# Side-chain replacements in a nanobody against a bacterial BON domain

The nanobody covers a helical surface and a neighbouring strand on a bacterial BON domain-containing protein. This patch mixes polar and hydrophobic side chains with exposed backbone and charges of both signs.

Target sequence: MVVGGAAGGGYYVGKDQRSVGQISDDTAITARINSHYLRDPDIKSRDIDVDTYQGVVTLHGTVPSTQALGRAIAIAKATKGVKQVVSKLSVAPGQ

Starting nanobody: QVQLVESGGGLVQAGGSLRLSCAASGSTFGYIVRGWYRQAPGKQRELVATIEDDGDIEYADSVKGRFTISRDNAKNTVYLQMNSLKPEDTAVYYCRHGIIRGNRGYSYWGQGTQVTVSS

Structure prediction before any mutation:
């Protein structure tokens, strides 16, 4: 979300203070994590949103069990470039 | 929507070879992770091999050196060459296309093709 005003011949991205290089690195981390989720036969990657900001990965969504929760977090933590994982996943049986 | 059709399964003697094919139709926009998975009776489905758009390949340890994953982008098809087959390779083999769009990955599965290896 872009929120902000113009300043001295430039524009601010409201909450996003990253350089172009950092945005590129974070996008690659998101793609790597999603690739790992897609390889796993038991992770429903469509139910997990992977948002990376300055190497910090936030996982939103639902998983069907505590086993899946642990595995999704472990995969993200093990992915190249990840500095920290913040889980906002909830367990929703029947998914 | 992406539809996947597997072919090439069947009955083969131990030591033999089979080549599985999986043709995809429909929208494949995005970064694609293609793969083969298998499920033997009474067991959980396991990864066999994957290939990403960038050419990165992964194999299960149990098939390394015997199976080869490849693709033909013009035909939107992924292949699994299975050599030196063993009875323990008996399973239903499933093709999977994973498509990364934005912050999420989306999986599509084929119906499966039976591979039976007799001793």
């Amino acid at each position: 979300m872009v929120v902000g005003g113009a300043a001295g011949g430039g524009y601010y991205v409201g909450k996003d203070q990253r350089s172009v290089g950092q945005i590129s690195d974070d996008t690659a981390i998101t793609a790597r994590i999603n690739s790992h989720y897609l390889r796993d036969p038991d992770i429903k990657s469509r139910d997990i949103d992977v948002d990376t900001y300055q190497g910090v990965v936030t996982l939103h969504g639902t998983v069907p069990s505590t086993q899946a929760l642990g595995r999704a977090i472990a995969i993200a933590k093990a992915t190249k470039g990840v500095k920290q994982v913040v889980s906002k996943l909830s367990v929703a049986p029947g998914q | 929507q992406v539809q996947l059709v597997e072919s090439g399964g069947g009955l083969v003697q131990a030591g033999g070879s089979l080549r599985l094919s999986c043709a995809a139709s429909g929208s494949t926009f995005g970064y694609i992770v293609r793969g083969w998975y298998r499920q033997a009776p009474g067991k959980q489905r396991e990864l066999v091999a994957t290939i990403e758009d960038d050419g990165d390949i992964e194999y299960a340890d149990s098939v390394k050196g015997r199976f080869t994953i490849s693709r033909d982008n013009a035909k939107n098809t992924v292949y699994l060459q299975m050599n030196s087959l063993k009875p323990e390779d008996t399973a239903v083999y499933y093709c999977r296309h994973g498509i990364i769009r934005g912050n999420r990955g989306y999986s599509y599965w084929g119906q499966g093709t039976q591979v039976t290896v007799s001793s």

Every structure here is modelled, and every effect on binding comes from calculation, not experiment. Numbering runs sequentially along each chain, without an antibody scheme. Each mutant carries one replacement in the nanobody and is compared with the parent, the best design so far.

## Gly102→Ala

Gly102 in CDR3 only grazes target Thr30 and Asn34. What does adding a methyl group do?

Result: The mutant is a far poorer predicted binder. It has no reliable docked position, and glycine stays. The loop may need glycine's backbone freedom here.

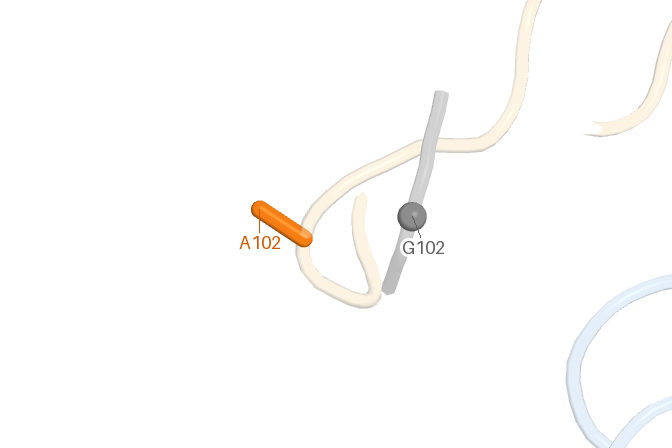
Gly102→Ala, with no target residue near enough to draw; close-ups show the old side chain in gray, the new in orange and target residues in blue. The close-ups each come from a single predicted structure, whose polar contacts are dashed; the description keeps to bonds found in a majority of the models.

## Phe29→Asp

Phe29 in CDR1 makes no lasting contact with the target. How does an acid fare in place of its ring?

Result: The replacement is predicted to boost binding and joins the parent. Asp29 also stays clear of the target, so contacts do not explain the gain.

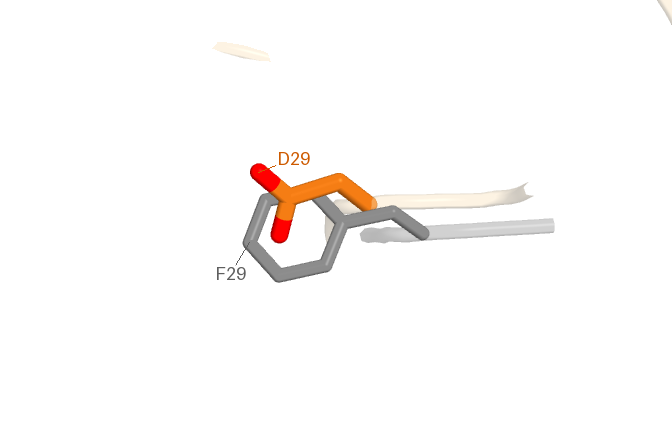
Phe29→Asp, with no target residue in range.

## Glu52→Tyr

Glu52 in CDR2 hydrogen-bonds to target Ser35 and lies against Arg39, forming a salt bridge. What happens with tyrosine?

Result: The mutant underperforms badly in silico. The model cannot place it with confidence, plausibly because a bulky, neutral ring cannot pair with the arginine's charge.

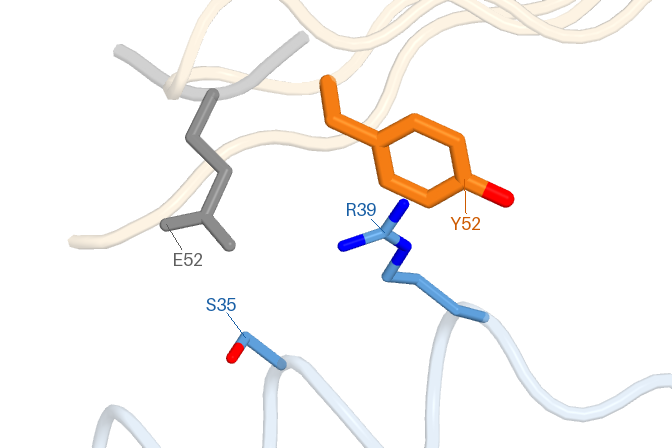
Glu52→Tyr beside target Ser35 and Arg39.

## Ile100→Tyr

Ile100 in CDR3 rests on the target helix at Ala31, Asn34, Ser35 and Leu38. How does an aromatic side chain compare?

Result: Tyrosine is expected to reduce affinity sharply. No dependable complex emerges, suggesting that this spot suits a compact hydrophobic group better than a long ring.

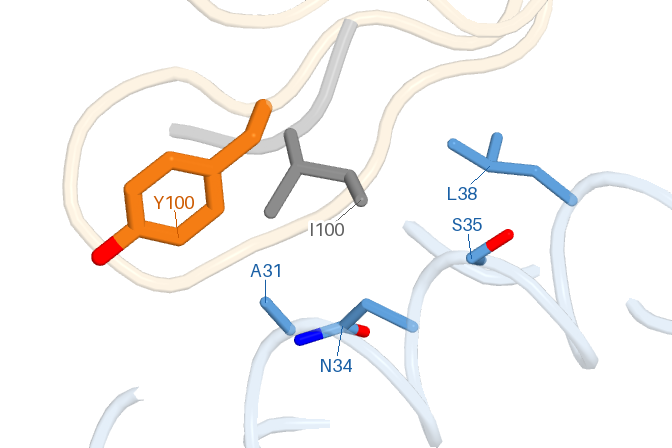
Ile100→Tyr on the parent's pose, with target Ala31, Asn34, Ser35 and Leu38.

## Ser107→Asp

Ser107 in CDR3 hydrogen-bonds through its backbone to target Arg46. What does a negative charge do here?

Result: This mutant is a better predicted binder and becomes the parent. Asp107 keeps the backbone bond, adds a salt bridge to Arg46 and touches Leu38, while nanobody Arg96 gains a hydrogen bond to the backbone of target Ile43. Charge pairing probably contributes to the improvement.

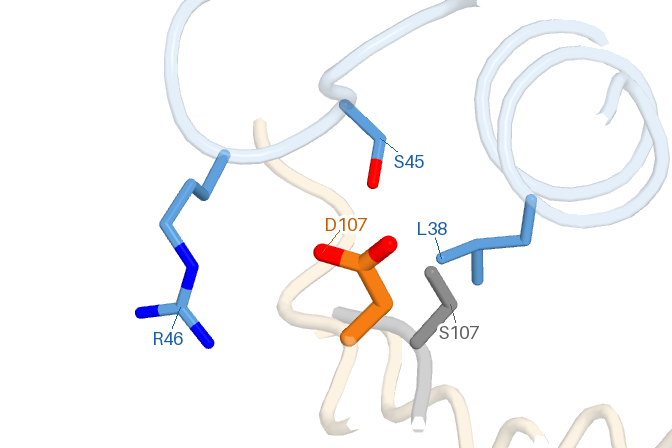
Ser107→Asp with target Leu38, Ser45 and Arg46.

## Arg104→Lys

Arg104 in CDR3 hydrogen-bonds to the backbone of target Arg46, lies along Ile48 and Asp49, and forms a salt bridge with Asp49. How does another positive residue perform?

Result: Lysine is predicted to diminish binding greatly. It keeps all these contacts and also leans on Arg46, so the cause is unclear. Arginine's flat, multi-donor tip may offer better geometry.

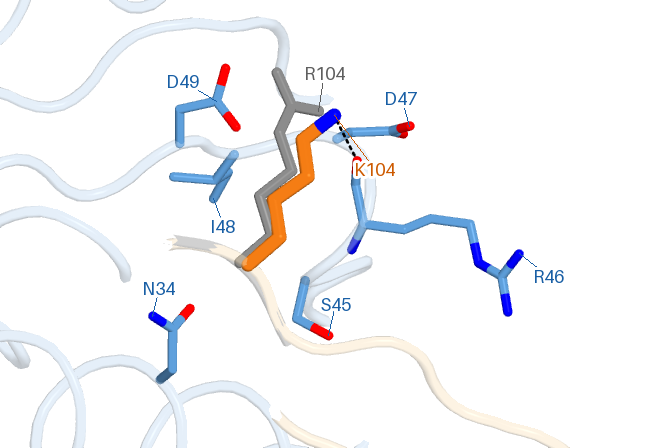
Arg104→Lys with target Asn34 and Ser45 through Asp49.

## Asp107→Gln

Nanobody Asp107 touches target Leu38 and holds Arg46 by a backbone hydrogen bond and a salt bridge. What follows from a longer, neutral side chain?

Result: The mutant is a much poorer predicted binder. Gln107 retains only the Leu38 contact, and nanobody Arg96 loses its bonds to the backbone of target Asp40 and Ile43. The acid may help organize this wider network.

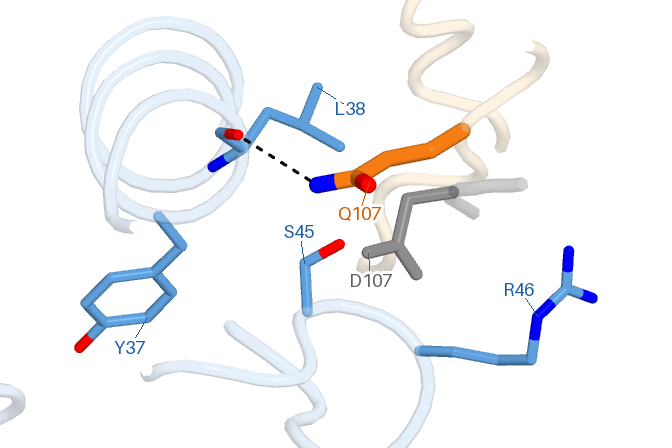
Asp107→Gln with target Tyr37, Leu38, Ser45 and Arg46.

## Gly105→Leu

The backbone of Gly105 in CDR3 hydrogen-bonds to target Asn34, Ser45 and the Arg46 backbone. What is the effect of adding leucine's side chain?

Result: Leucine is expected to reduce affinity severely. The docking becomes uncertain, perhaps because a side chain prevents such close backbone approach.

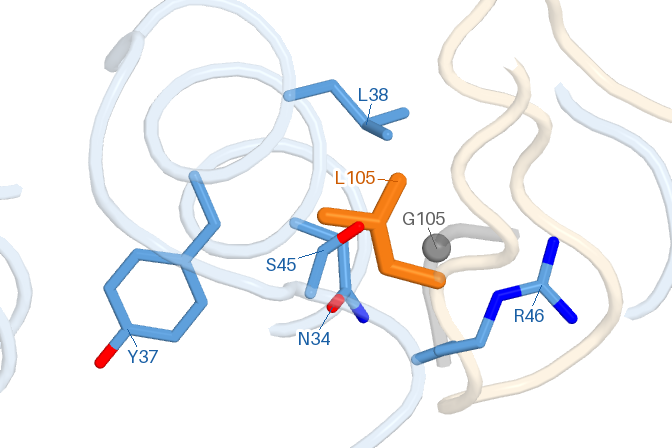
Gly105→Leu on the parent's pose, with target Asn34, Tyr37, Leu38, Ser45 and Arg46.

## Asn103→Tyr

Asn103 in CDR3 rests on target Asp49 and Val50, and its backbone bonds to Asn34 and the Val50 backbone. How does a larger polar residue do?

Result: The mutant underperforms in silico. Tyr103 keeps these contacts, reaches target Asp51 and bonds to the Gly9 backbone, while nanobody Arg104 now touches Arg46. The added contacts leave the decline unexplained.

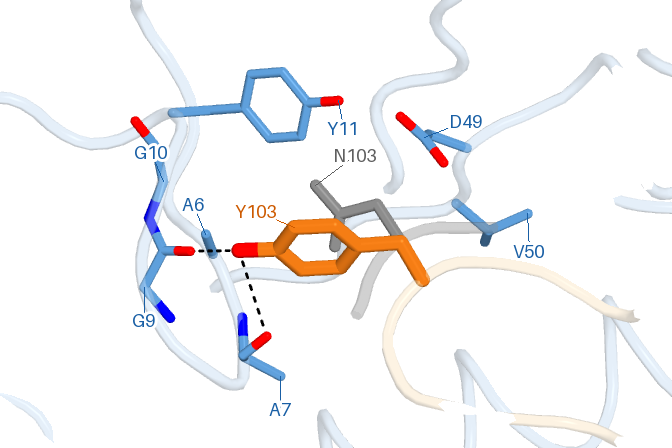
Asn103→Tyr with target Asp49, Val50 and N-terminal residues including Gly9.

## Tyr31→Thr

Tyr31 in CDR1 has no persistent target contact. What does a smaller residue change?

Result: Threonine is predicted to diminish binding. It makes no lasting contact either, but nanobody Tyr37 and Arg96 lose bonds to the backbone of target Leu38 and Ile43, respectively, and Ile100 leaves Ser35. The ring may support the binding loops indirectly.

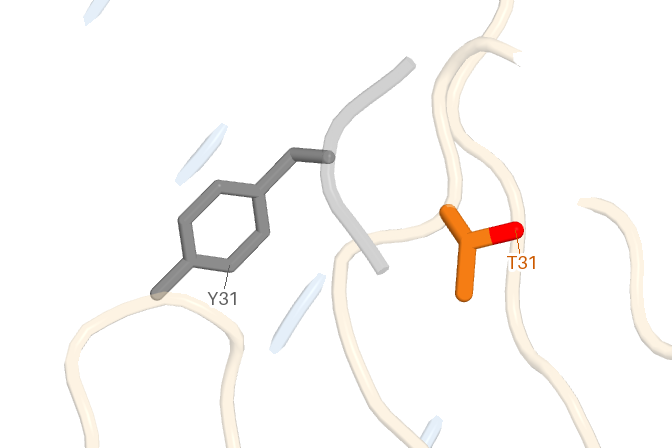
Tyr31→Thr, with the parent laid onto the mutant's pose and no target residue in range.

## Tyr108→Leu

Tyr108 in CDR3 just brushes target Arg46. How does an aliphatic side chain compare?

Result: This is a poorer predicted binder. Leu108 loses touch with the target. Nanobody Ile32 meets target Ser35 as Ile100 leaves it, nanobody Tyr37 loses its Leu38 backbone bond, and Leu47 parts from Arg39. An aromatic ring may help position the loop.

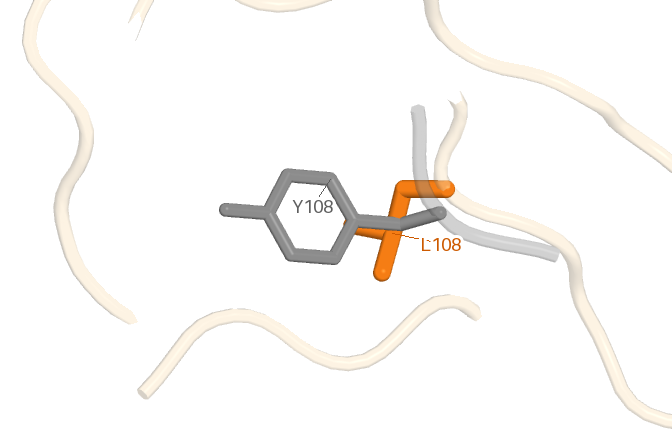
Tyr108→Leu, with the parent laid onto the mutant's pose and no target residue nearby.

## Gly102→Leu

Nanobody Gly102 skims target Thr30 and Asn34. What does a larger hydrophobic residue do?

Result: Leucine is expected to reduce affinity. It grazes only Thr30, and nanobody Ile100 loses target Ala31. Since the smaller alanine fared worse against its own parent, backbone preference seems a likelier cause than simple crowding.

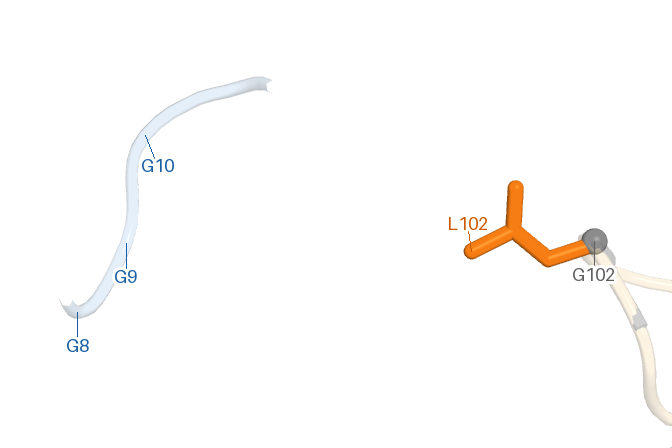
Gly102→Leu near target Gly8, Gly9 and Gly10.

## Asp107→Pro

Nanobody Asp107 contacts target Leu38 and has both a backbone bond and a salt bridge to Arg46. How does rigid proline fare?

Result: The mutant underperforms by a wide margin in silico. Pro107 keeps the Leu38 contact and backbone bond but has no salt bridge. Nanobody Val33 also loses packing against Leu38, as does Tyr37 against Arg39 and Pro41. Lost charge and altered loop shape could both contribute.

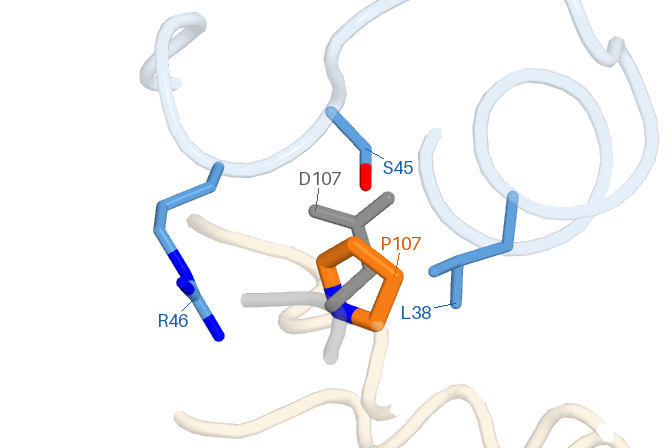
Asp107→Pro with target Leu38, Ser45 and Arg46.

## Glu58→Tyr

Glu58 in CDR2 forms a salt bridge with target Arg39. What happens when a ring takes its place?

Result: The replacement is predicted to diminish binding drastically. No trustworthy arrangement is found. As at position 52, Arg39 appears to favor an acidic partner.

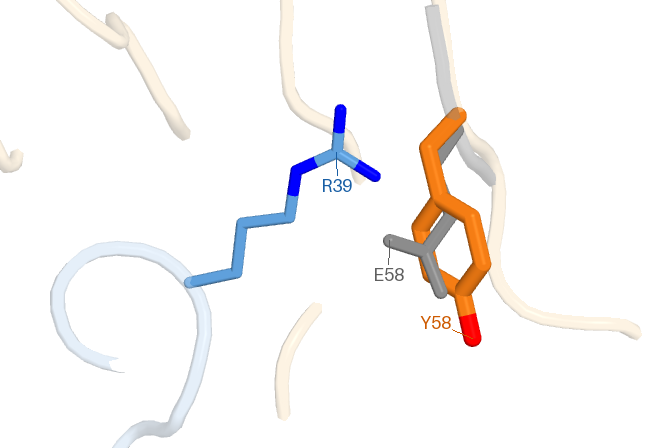
Glu58→Tyr on the parent's pose, with target Arg39.

## Gly105→Ala

Nanobody Gly105 uses its backbone to bond with target Asn34, Ser45 and Arg46. What difference does a single methyl make?

Result: Alanine gives a far poorer predicted binder. Its placement is unresolved, suggesting that even a minimal side chain disturbs the fit or the backbone conformation.

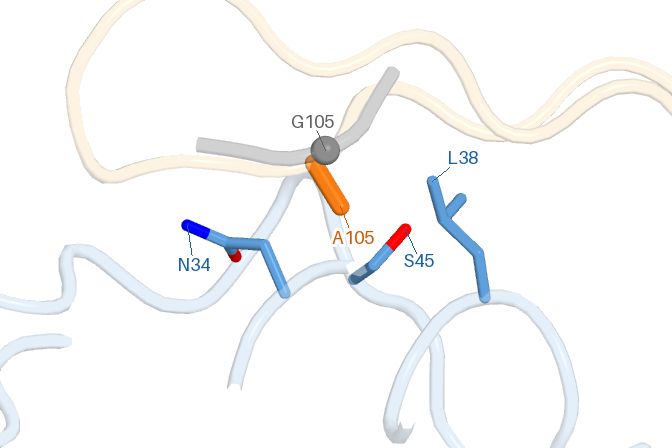
Gly105→Ala on the parent's pose, with target Asn34, Leu38 and Ser45.

## Tyr108→Trp

Nanobody Tyr108 makes only glancing contact with target Arg46. How does a larger ring perform?

Result: The mutant outperforms the parent in silico and replaces it. Trp108 still only brushes Arg46, and nanobody Ile100 loses target Ala31, so contacts do not account for the gain. Together with the leucine result, this suggests that a broad aromatic surface supports the loop.

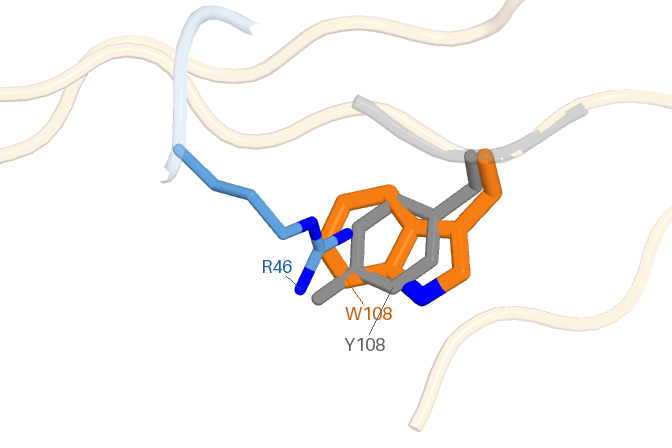
Tyr108→Trp beside target Arg46.

## Gly105→Met

Nanobody Gly105 holds target Asn34, Ser45 and Arg46 through backbone hydrogen bonds. What does a flexible, unbranched side chain do?

Result: Methionine is expected to reduce affinity steeply. The model settles on no convincing complex. With alanine and leucine behaving alike, the site probably needs glycine itself.

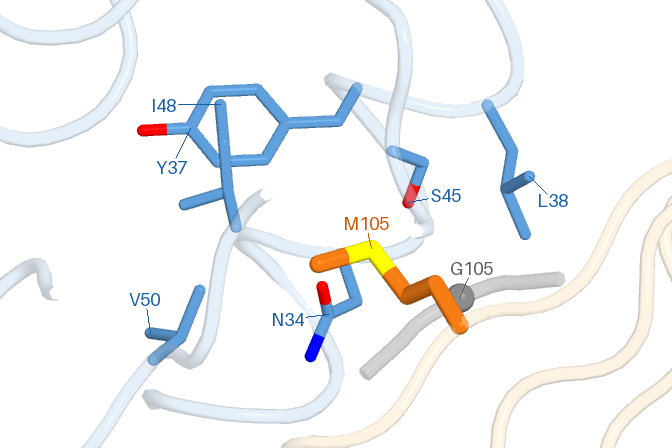
Gly105→Met on the parent's pose, with target Asn34, Tyr37, Leu38, Ser45, Ile48 and Val50.

## Asp107→Leu

Nanobody Asp107 sits against target Leu38, with a salt bridge and a backbone bond to Arg46. How does a similarly shaped hydrophobic residue compare?

Result: The mutant underperforms heavily in silico. It cannot be docked reliably. Serine, glutamine, proline and leucine all trail aspartate, consistent with a preference for negative charge beside Arg46.

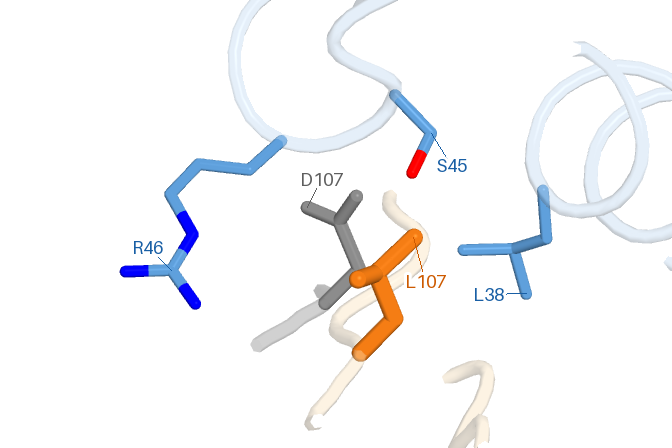
Asp107→Leu with target Leu38, Ser45 and Arg46.

## The best design

The best design carries Phe29→Asp, Ser107→Asp and Tyr108→Trp. It is a far better predicted binder than the starting nanobody, and its interface is modelled with confidence.

Final nanobody: QVQLVESGGGLVQAGGSLRLSCAASGSTDGYIVRGWYRQAPGKQRELVATIEDDGDIEYADSVKGRFTISRDNAKNTVYLQMNSLKPEDTAVYYCRHGIIRGNRGYDWWGQGTQVTVSS

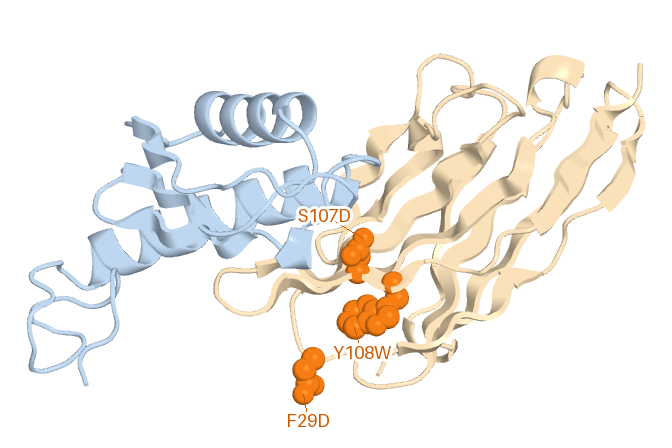
The final complex, with the target in pale blue, the nanobody in pale orange and the changed side chains as orange spheres.

## What this target wants

The predictions favor acids facing the target's arginines: nanobody Glu52, Glu58 and the untested Asp56 around Arg39, and Asp107 at Arg46. Opposite target Asp49, they favor Arg104 over lysine.

The modelled interface also rests on compact, hydrophobic Ile100 against the helix, and on Asn103 and Gly105 bringing the CDR3 backbone close to target Asn34, Ser45, Arg46 and Val50. Nanobody Tyr37 and Arg96, both untested, hydrogen-bond to the target backbone around Leu38. At positions with little direct contact, the predictions prefer Asp29, Tyr31, Gly102 and Trp108.

They disfavor side chains at 102 and 105, tyrosine at 52, 58, 100 and 103, neutral residues at 107, and giving up the rings at 31 and 108.